User: This site on a helix-turn-helix DNA-binding domain protein from Gordonvirus mixes acidic and basic side chains with a loop of exposed backbone. How can an antibody Fv suit both kinds of surface?

Target: MGKSSPTKLQLKHIPNHKLLAIMHQFQEHSRNDTVHFSVLKLWLCPPIPEKLLLRKLQTLEDKRWIESYGPAGRLYRAVIR

Starting Fv: VH: QVQLQESGPGLVKPSETLSLTCTVSGFLVKYYSWHWVRQAPGKGLEWLGVIELRGNPYYNTPFTSRLTISVDTSKNQFSLKLSSVTAADTAVYYCARDSLHSLAHWGQGTLVTVSS VL: EIVLTQSPDFQSVTPKEKVTITCRASQSVGYDLHWYQQKPDQSPKLLIKHADDLESGIPSRFSGSGSGTDFTLTINSLEAEDAATYYCQQSYSHTLTFGQGTKLEIK

A model of the two together, with the target as the first chain:
């Protein structure tokens, strides 16, 4: 980022490839190659509202680029690089 | 087209095991988590349990001792077994696909009556 | 267990009117609340996911709002085909629960 506030794009949208890369980084340090929603939320919010993170995760799951676990699990795994 | 179809006996005697199968087309069963939900006549929806894509089942508390959910990937099916049934288990049973923990795709439902 | 309490249990409404249905959770569920429509003798149909995301193919007259414990389903201009029972469902806890349902009828 430059010396100004983050752009509207960076505050409201996270590109799929950036989210996947972040997920892979945290997965490498987890027991089951997963990342919890609270970790993503901590790293991506407040600049990205929690609701937008959920929408992004839904989009990625619809594409089969991530998996979600449990009945209410907030655990995810990126399956596409 | 994505379709889920419940199948099994419509009549089960008390104390026996209710057994249902959900046949899935349009998705590979191994890539998703799958739910069973039931609805007694004139009543609301009751979540029974889920089998997650890694094969781990989770059951609603009242059913933990009686309910088994399993997957057969070779037939692209998942199944429900509910043992020791009573008249209280009379319901329409639905299978459904998990989508980030909402239930986006439902079968048509099958009525199971528990009666002597 | 997270109890979802819907209000009202029943509502008789005139076409074209705005309808509001509420769902209150016994504890915070964040945005992990979903809405379903069930017409007589049919399977439930997902309308709204994660509080306010309209499912593909659902008419735009349906909308959702809320977070935490208080959620609302709104039908901005009721159509005759919207006569149905509506359920909320939470996915915050490992035991999924549904609200008791809200039945809408057309006057």
């Amino acid at each position: 980022m430059g010396k100004s506030s983050p752009t509207k794009l960076q505050l409201k949208h996270i590109p799929n490839h950036k989210l996947l890369a972040i997920m892979h980084q945290f997965q490498e340090h987890s027991r089951n190659d997963t990342v919890h929603f609270s970790v993503l939320k901590l790293w991506l919010c407040p600049p990205i509202p929690e609701k937008l993170l959920l929408r992004k995760l839904q989009t990625l799951e619809d594409k089969r680029w991530i998996e979600s676990y449990g009945p209410a699990g907030r655990l995810y795994r990126a399956v596409i690089r | 087209q994505v379709q889920l179809q419940e199948s099994g006996p419509g009549l089960v005697k008390p104390s026996e095991t209710l057994s249902l199968t959900c046949t899935v087309s349009g998705f590979l069963v191994k890539y998703y988590s799958w739910h069973w939900v039931r609805q007694a006549p004139g009543k609301g929806l009751e979540w029974l349990g889920v089998i997650e894509l890694r094969g781990n089942p989770y059951y609603n508390t009242p059913f933990t001792s009686r309910l088994t959910i399993s997957v057969d990937t070779s037939k692209n099916q998942f199944s429900l077994k509910l043992s020791s049934v009573t008249a209280a288990d009379t319901a329409v049973y639905y299978c459904a696909r998990d989508s980030l923990h909402s239930l986006a795709h439902w079968g048509q439902g099958t009525l199971v009556t528990v009666s002597s | 267990e997270i109890v979802l309490t819907q209000s009202p249990d029943f509502q008789s409404v005139t076409p074209k009117e705005k309808v509001t249905i509420t769902c209150r959770a016994s504890q915070s569920v964040g945005y992990d609340l979903h809405w379903y429509q069930q017409k007589p003798d049919q399977s439930p149909k997902l309308l709204i996911k994660h509080a306010d995301d309209l499912e593909s193919g659902i008419p735009s007259r349906f909308s959702g709002s809320g977070s935490g414990t208080d959620f609302t389903l709104t039908i901005n201009s009721l159509e005759a085909e919207d006569a149905a029972t509506y359920y909320c469902q939470q996915s915050y806890s490992h035991t999924l629960t549904f609200g008791q349902g809200t039945k809408l009828e057309i006057k």

Advisor: It has to match local charge and shape while giving buried polar groups hydrogen-bond partners. All structures and binding outcomes here are computed, and none has been measured. H: and L: mark the antibody's heavy and light chains, each numbered sequentially; target residues have no prefix. Each candidate is built on and compared with the reference, the best design so far.

User: H:S99 in CDR-H3 hydrogen-bonds to Q58. Does H:S99Y reduce the binder's hold?

Advisor: Yes, the predicted hold is greatly reduced. No reliable pose emerges, but tyrosine may be too bulky beside this helix.

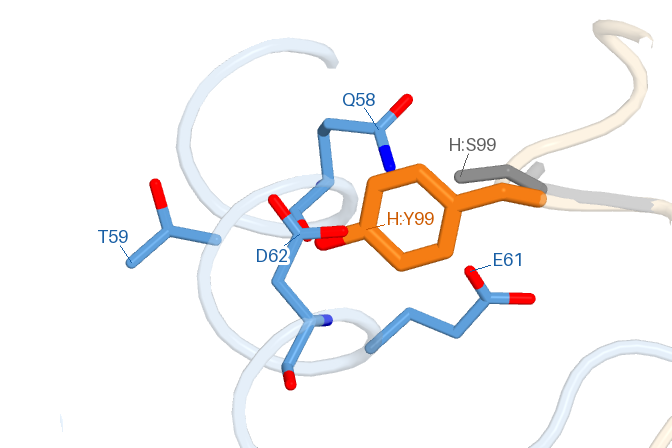
H:S99Y overlaid on the reference pose near Q58, E61 and D62, with the old side chain gray, the new orange and target residues blue. The close-ups each come from a single predicted structure, whose polar contacts are dashed; a bond that most other predictions lack is treated as absent in the text.

User: H:R54 hydrogen-bonds to Y69 and the N32 backbone, L:A51 has no steady contact, and L:D52 salt-bridges K51 and R55. Characterise the outcome of H:R54V, L:A51Y and L:D52W together.

Advisor: Greatly impaired binding is predicted, with no dependable pose. Removing polar partners may be responsible, though no mutation is isolated.

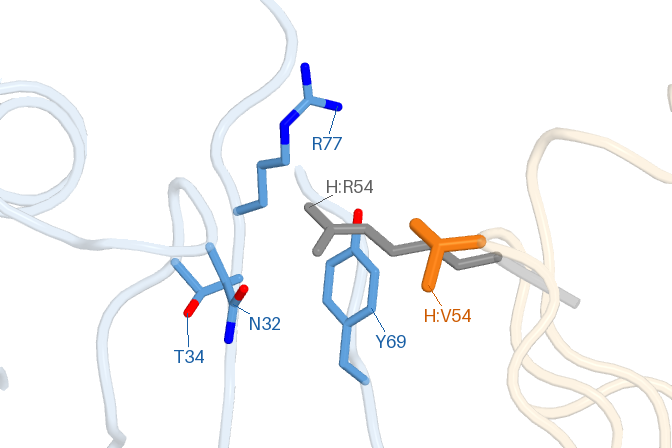
H:R54V with N32, Y69 and R77.

User: L:S91 in CDR-L3 grazes P71 and A72. With L:S91F, is binding tightened or loosened?

Advisor: Seemingly neither, as modelled, so the reference stays. Phenylalanine rests against both residues, but losses elsewhere, including the L:D32 salt bridge to R74, may offset that.

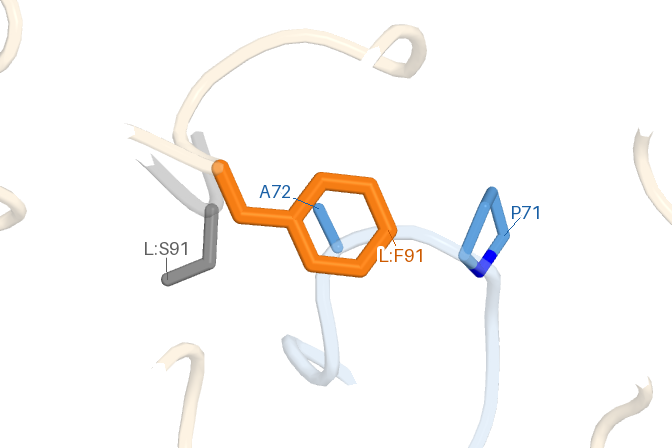
L:S91F with P71 and A72.

User: Nearby L:H94 lies against P71. Does L:H94D improve binding, or is it a liability?

Advisor: It improves predicted binding and becomes the reference. Aspartate still touches P71, while H:H101 trades a backbone hydrogen bond from G73 to Y69. These contacts do not clearly explain the gain.

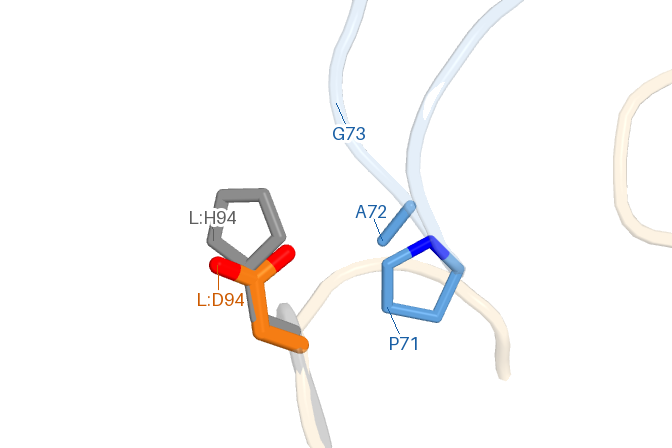
L:H94D with P71, A72 and G73.

User: L:Y31 touches E50, K51 and L54, L:D32 pairs with R74, and the L:H50 backbone hydrogen-bonds to K51. Do L:Y31Q, L:D32W and L:H50Y reduce the hold?

Advisor: Yes, the computed hold falls sharply. Glutamine bonds to E50, tryptophan meets F37, L54 and R74, and tyrosine touches L54. These apparently cannot offset losses that include the salt bridge and the H:S99 bond to Q58.

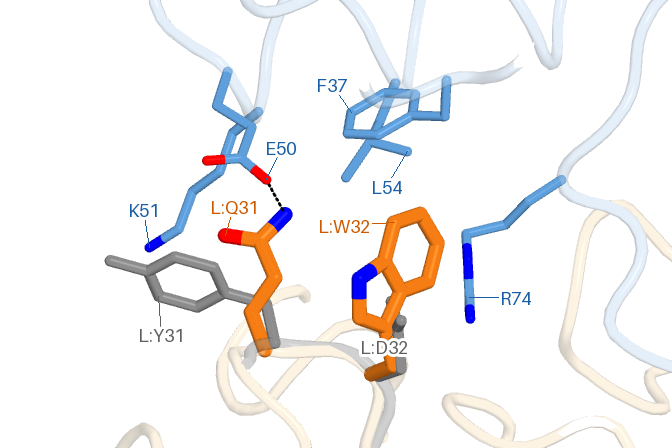
L:Y31Q and L:D32W near E50, L54 and R74, with the reference overlaid on the new pose.

User: H:E52 bonds to the G70 backbone, H:S99 to Q58 and L:H50 to K51. Characterise the outcome of H:E52V, H:S99L and L:H50Q.

Advisor: Severely impaired binding is predicted, and the pose is uncertain. Enlarging H:S99 is one suspect, but the other mutations may contribute.

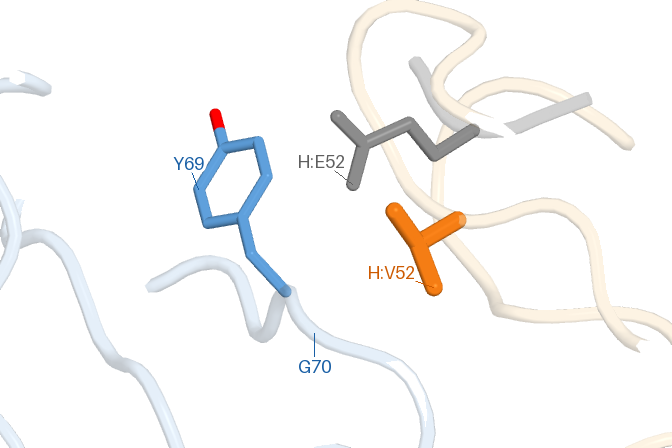
H:E52V with Y69 and G70.

User: With H:S99F alone replacing the serine that bonds to Q58, is binding tightened or loosened?

Advisor: Much loosened, by the look of the prediction. No pose is trustworthy, though a ring may again be too large.

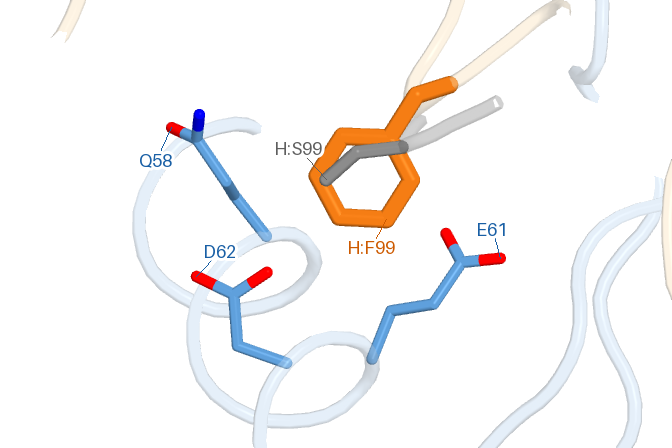
H:S99F with Q58, E61 and D62.

User: H:L28 has no steady contact, H:E52 bonds to G70, and L:D32 pairs with R74. Do H:L28S, H:E52D and L:D32Y improve binding, or are they a liability?

Advisor: Neither; they are predicted to be about neutral and are not kept. H:S28 stays uninvolved and the shorter H:D52 hardly reaches Y69 and G70. Tyrosine packing against L54 and R74 may compensate.

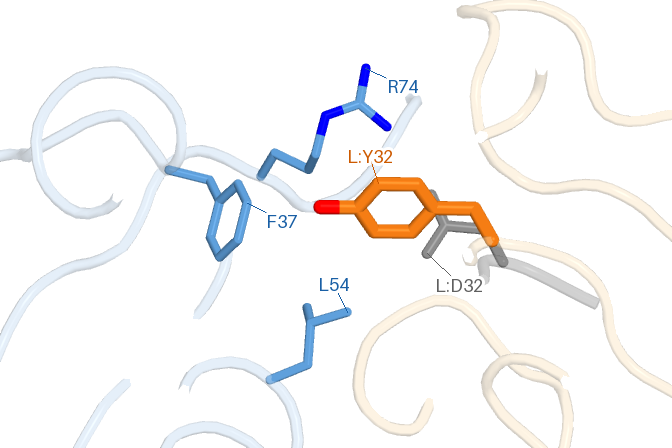
L:D32Y with F37, L54 and R74.

User: H:V50 in CDR-H2 sits against P71. Does H:V50Q reduce the hold?

Advisor: Yes, the modelled hold is reduced. Glutamine only brushes G70 and P71, and H:W47 loses contact with P71. The proline ring probably prefers a compact, nonpolar neighbour here.

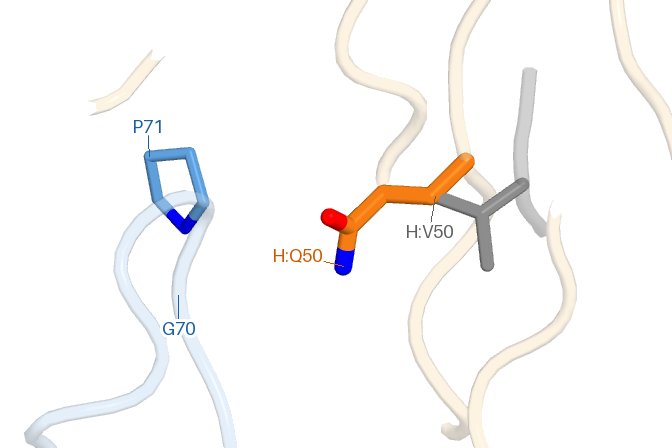
H:V50Q with G70 and P71.

User: In CDR-H1, H:Y31 and H:Y32 touch R64; in CDR-L1, L:G30 has no steady partner. Characterise the outcome of H:Y31D, H:Y32W and L:G30S.

Advisor: Improved binding is predicted, making this candidate the reference. Aspartate salt-bridges R64, tryptophan lies against E61 and R64, and serine hydrogen-bonds to E50 and R74. Each plausibly helps, but their contributions cannot be separated.

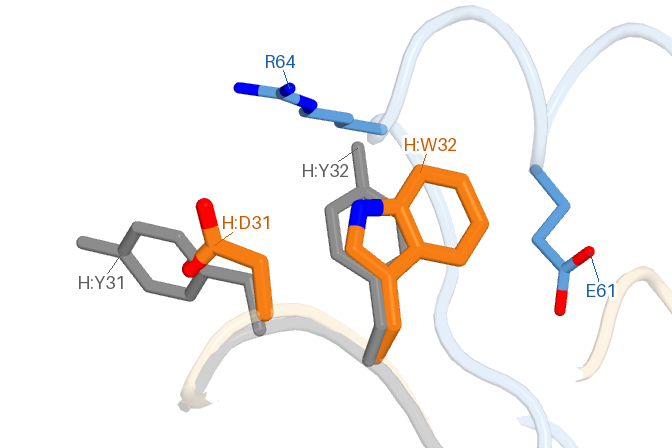
H:Y31D and H:Y32W with E61 and R64.

User: H:H101 bonds to the Y69 and P71 backbone, L:Y31 touches E50, K51 and L54, and L:D32 pairs with R74. With H:H101T, L:Y31E and L:D32S, is binding tightened or loosened?

Advisor: Greatly loosened, as computed. Threonine merely touches A72, glutamate bonds to the K51 backbone, and serine bonds to R74. Losing the histidine's bonds, the salt bridge and packing around P71 probably adds up.

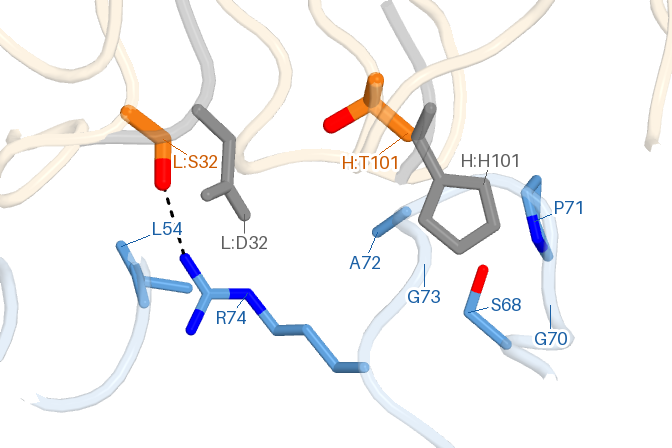
H:H101T and L:D32S with P71, A72 and R74.

User: L:D32P alone replaces that partner of R74. Does it improve binding, or is it a liability?

Advisor: It's a predicted liability. Proline scarcely reaches R74, and H:H101 rearranges its hydrogen bonds. Since earlier neutral candidates also lack the salt bridge, the cost may come from losing it without replacement packing, or from proline's rigidity.

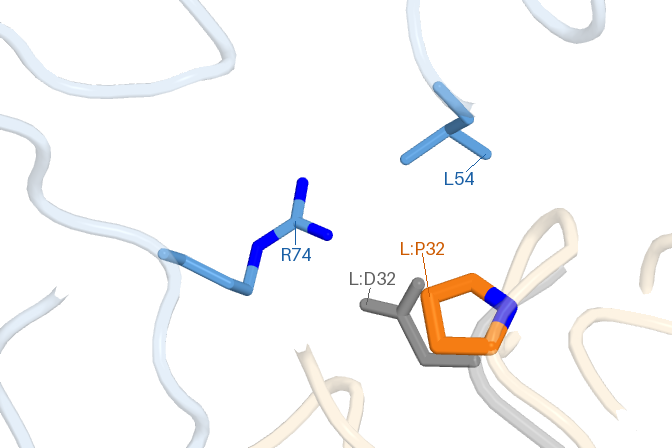
L:D32P with L54 and R74.

User: Does H:S99I, putting a branched side chain where serine bonds to Q58, reduce the hold?

Advisor: Yes, the expected hold is far weaker, with no reliable pose. The trouble seems to extend beyond rings to bulk generally, or to losing serine's hydrogen bond.

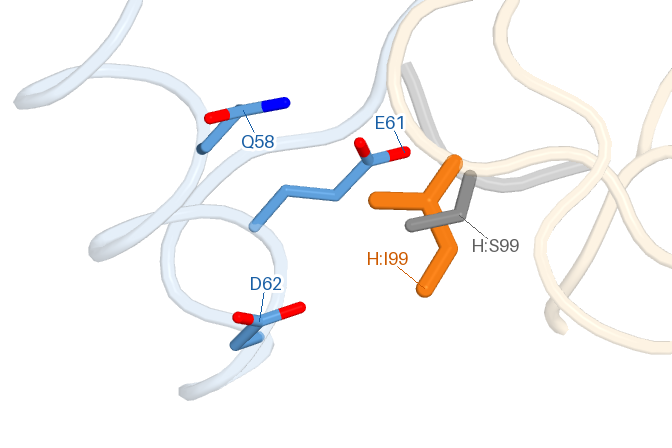
H:S99I with Q58, E61 and D62.

User: H:D98 in CDR-H3 sits near the similarly charged E61. Characterise the outcome of H:D98R.

Advisor: Improved binding is predicted, and this becomes the reference. Arginine hydrogen-bonds to the S68 side chain and the backbone of S68, G70 and P71, while H:H101 shifts to G73 and Y76. No salt bridge to E61 appears, so the likely gains are relief from repulsion and a long donor reaching the loop.

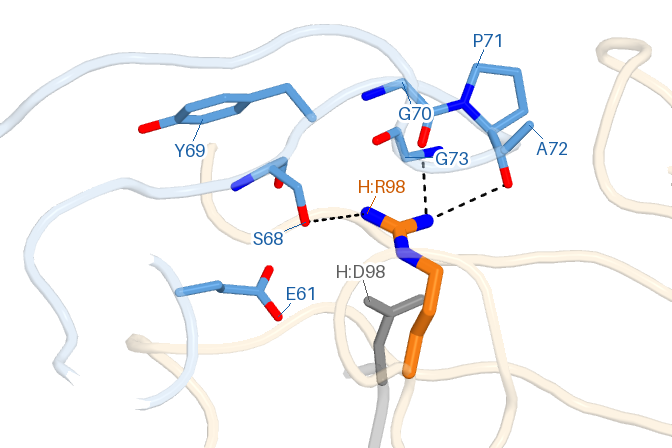
H:D98R with E61, S68, G70 and P71.

User: H:S99 still bonds to Q58. With H:S99Y on this reference, is binding tightened or loosened?

Advisor: Loosened greatly, the prediction suggests. Tyrosine bonds to D62 and the Q58 backbone, but H:W32, H:R98 and H:L100 lose contacts. Its bulk seemingly displaces its neighbours.

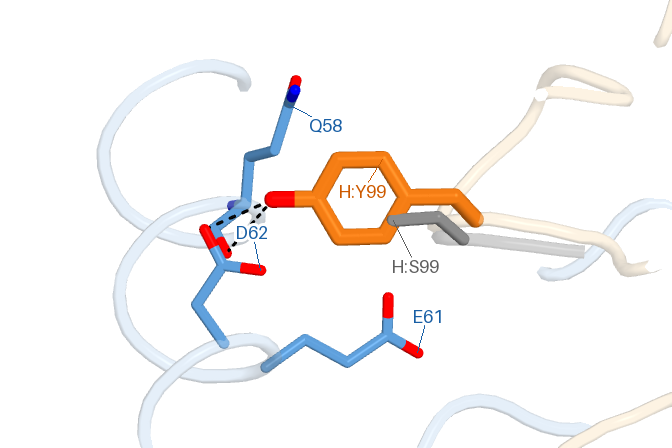
H:S99Y with Q58, E61 and D62.

User: H:H101 hydrogen-bonds to Y76 and the G73 backbone. Does H:H101F improve binding, or is it a liability?

Advisor: It's a large predicted liability. Phenylalanine nestles among F37, L54, G73, R74 and Y76 but cannot make histidine's hydrogen bonds, and H:R98 loses its bonds to S68. Polar bonding apparently matters more here than added packing.

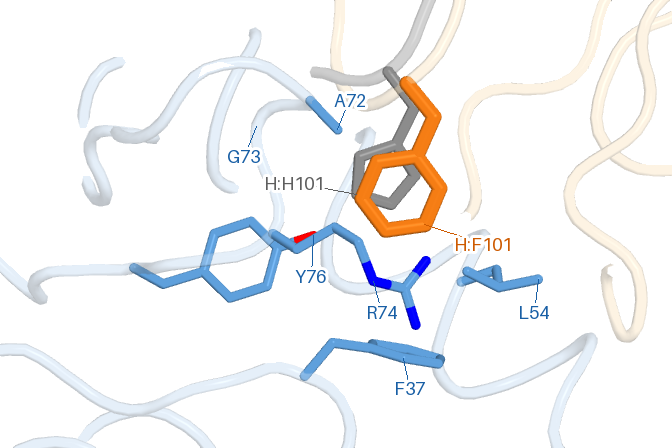
H:H101F with F37, L54, G73 and Y76.

User: Which design ranks best overall?

Advisor: The one carrying L:H94D, H:Y31D, H:Y32W, L:G30S and H:D98R. It is predicted to bind far better than the start, with a confidently modelled interface.

Final Fv: VH: QVQLQESGPGLVKPSETLSLTCTVSGFLVKDWSWHWVRQAPGKGLEWLGVIELRGNPYYNTPFTSRLTISVDTSKNQFSLKLSSVTAADTAVYYCARRSLHSLAHWGQGTLVTVSS VL: EIVLTQSPDFQSVTPKEKVTITCRASQSVSYDLHWYQQKPDQSPKLLIKHADDLESGIPSRFSGSGSGTDFTLTINSLEAEDAATYYCQQSYSDTLTFGQGTKLEIK

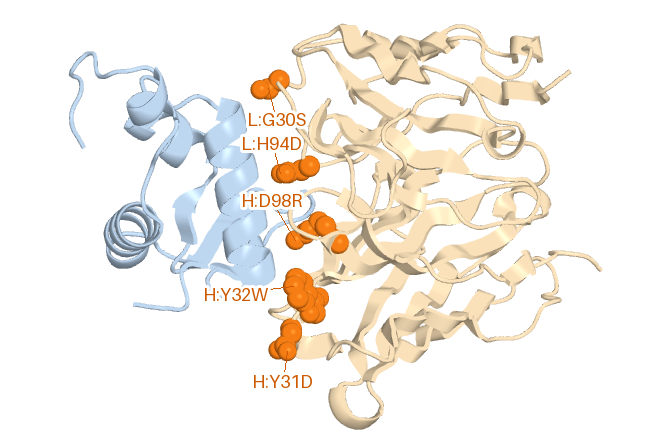
The final complex, with the target pale blue, the binder pale orange and side chains differing from the start as orange spheres.

User: What does this target want from a binder?

Advisor: From S68 to G73, the predictions favor side chains that hydrogen-bond to backbone, namely arginine at H:98 and histidine at H:101. Beside P71, they favor nonpolar valine at H:50 and, for unclear reasons, aspartate at L:94. Against the helix, small H:S99 bonds to Q58 while H:L100, never varied, supplies hydrophobic packing.

Around these, the favored design sets acids against basic residues: H:D31 at R64, L:D32 at R74, and L:D52 and L:D53 at K51 and R55. Aromatic H:W32 and small, polar L:S30 are supported only as a set with H:D31.

The predictions argue against bulk at H:99, phenylalanine at H:101, glutamine at H:50, proline at L:32 and an acid at H:98 near E61. They favor judging each new contact against what the surrounding residues lose.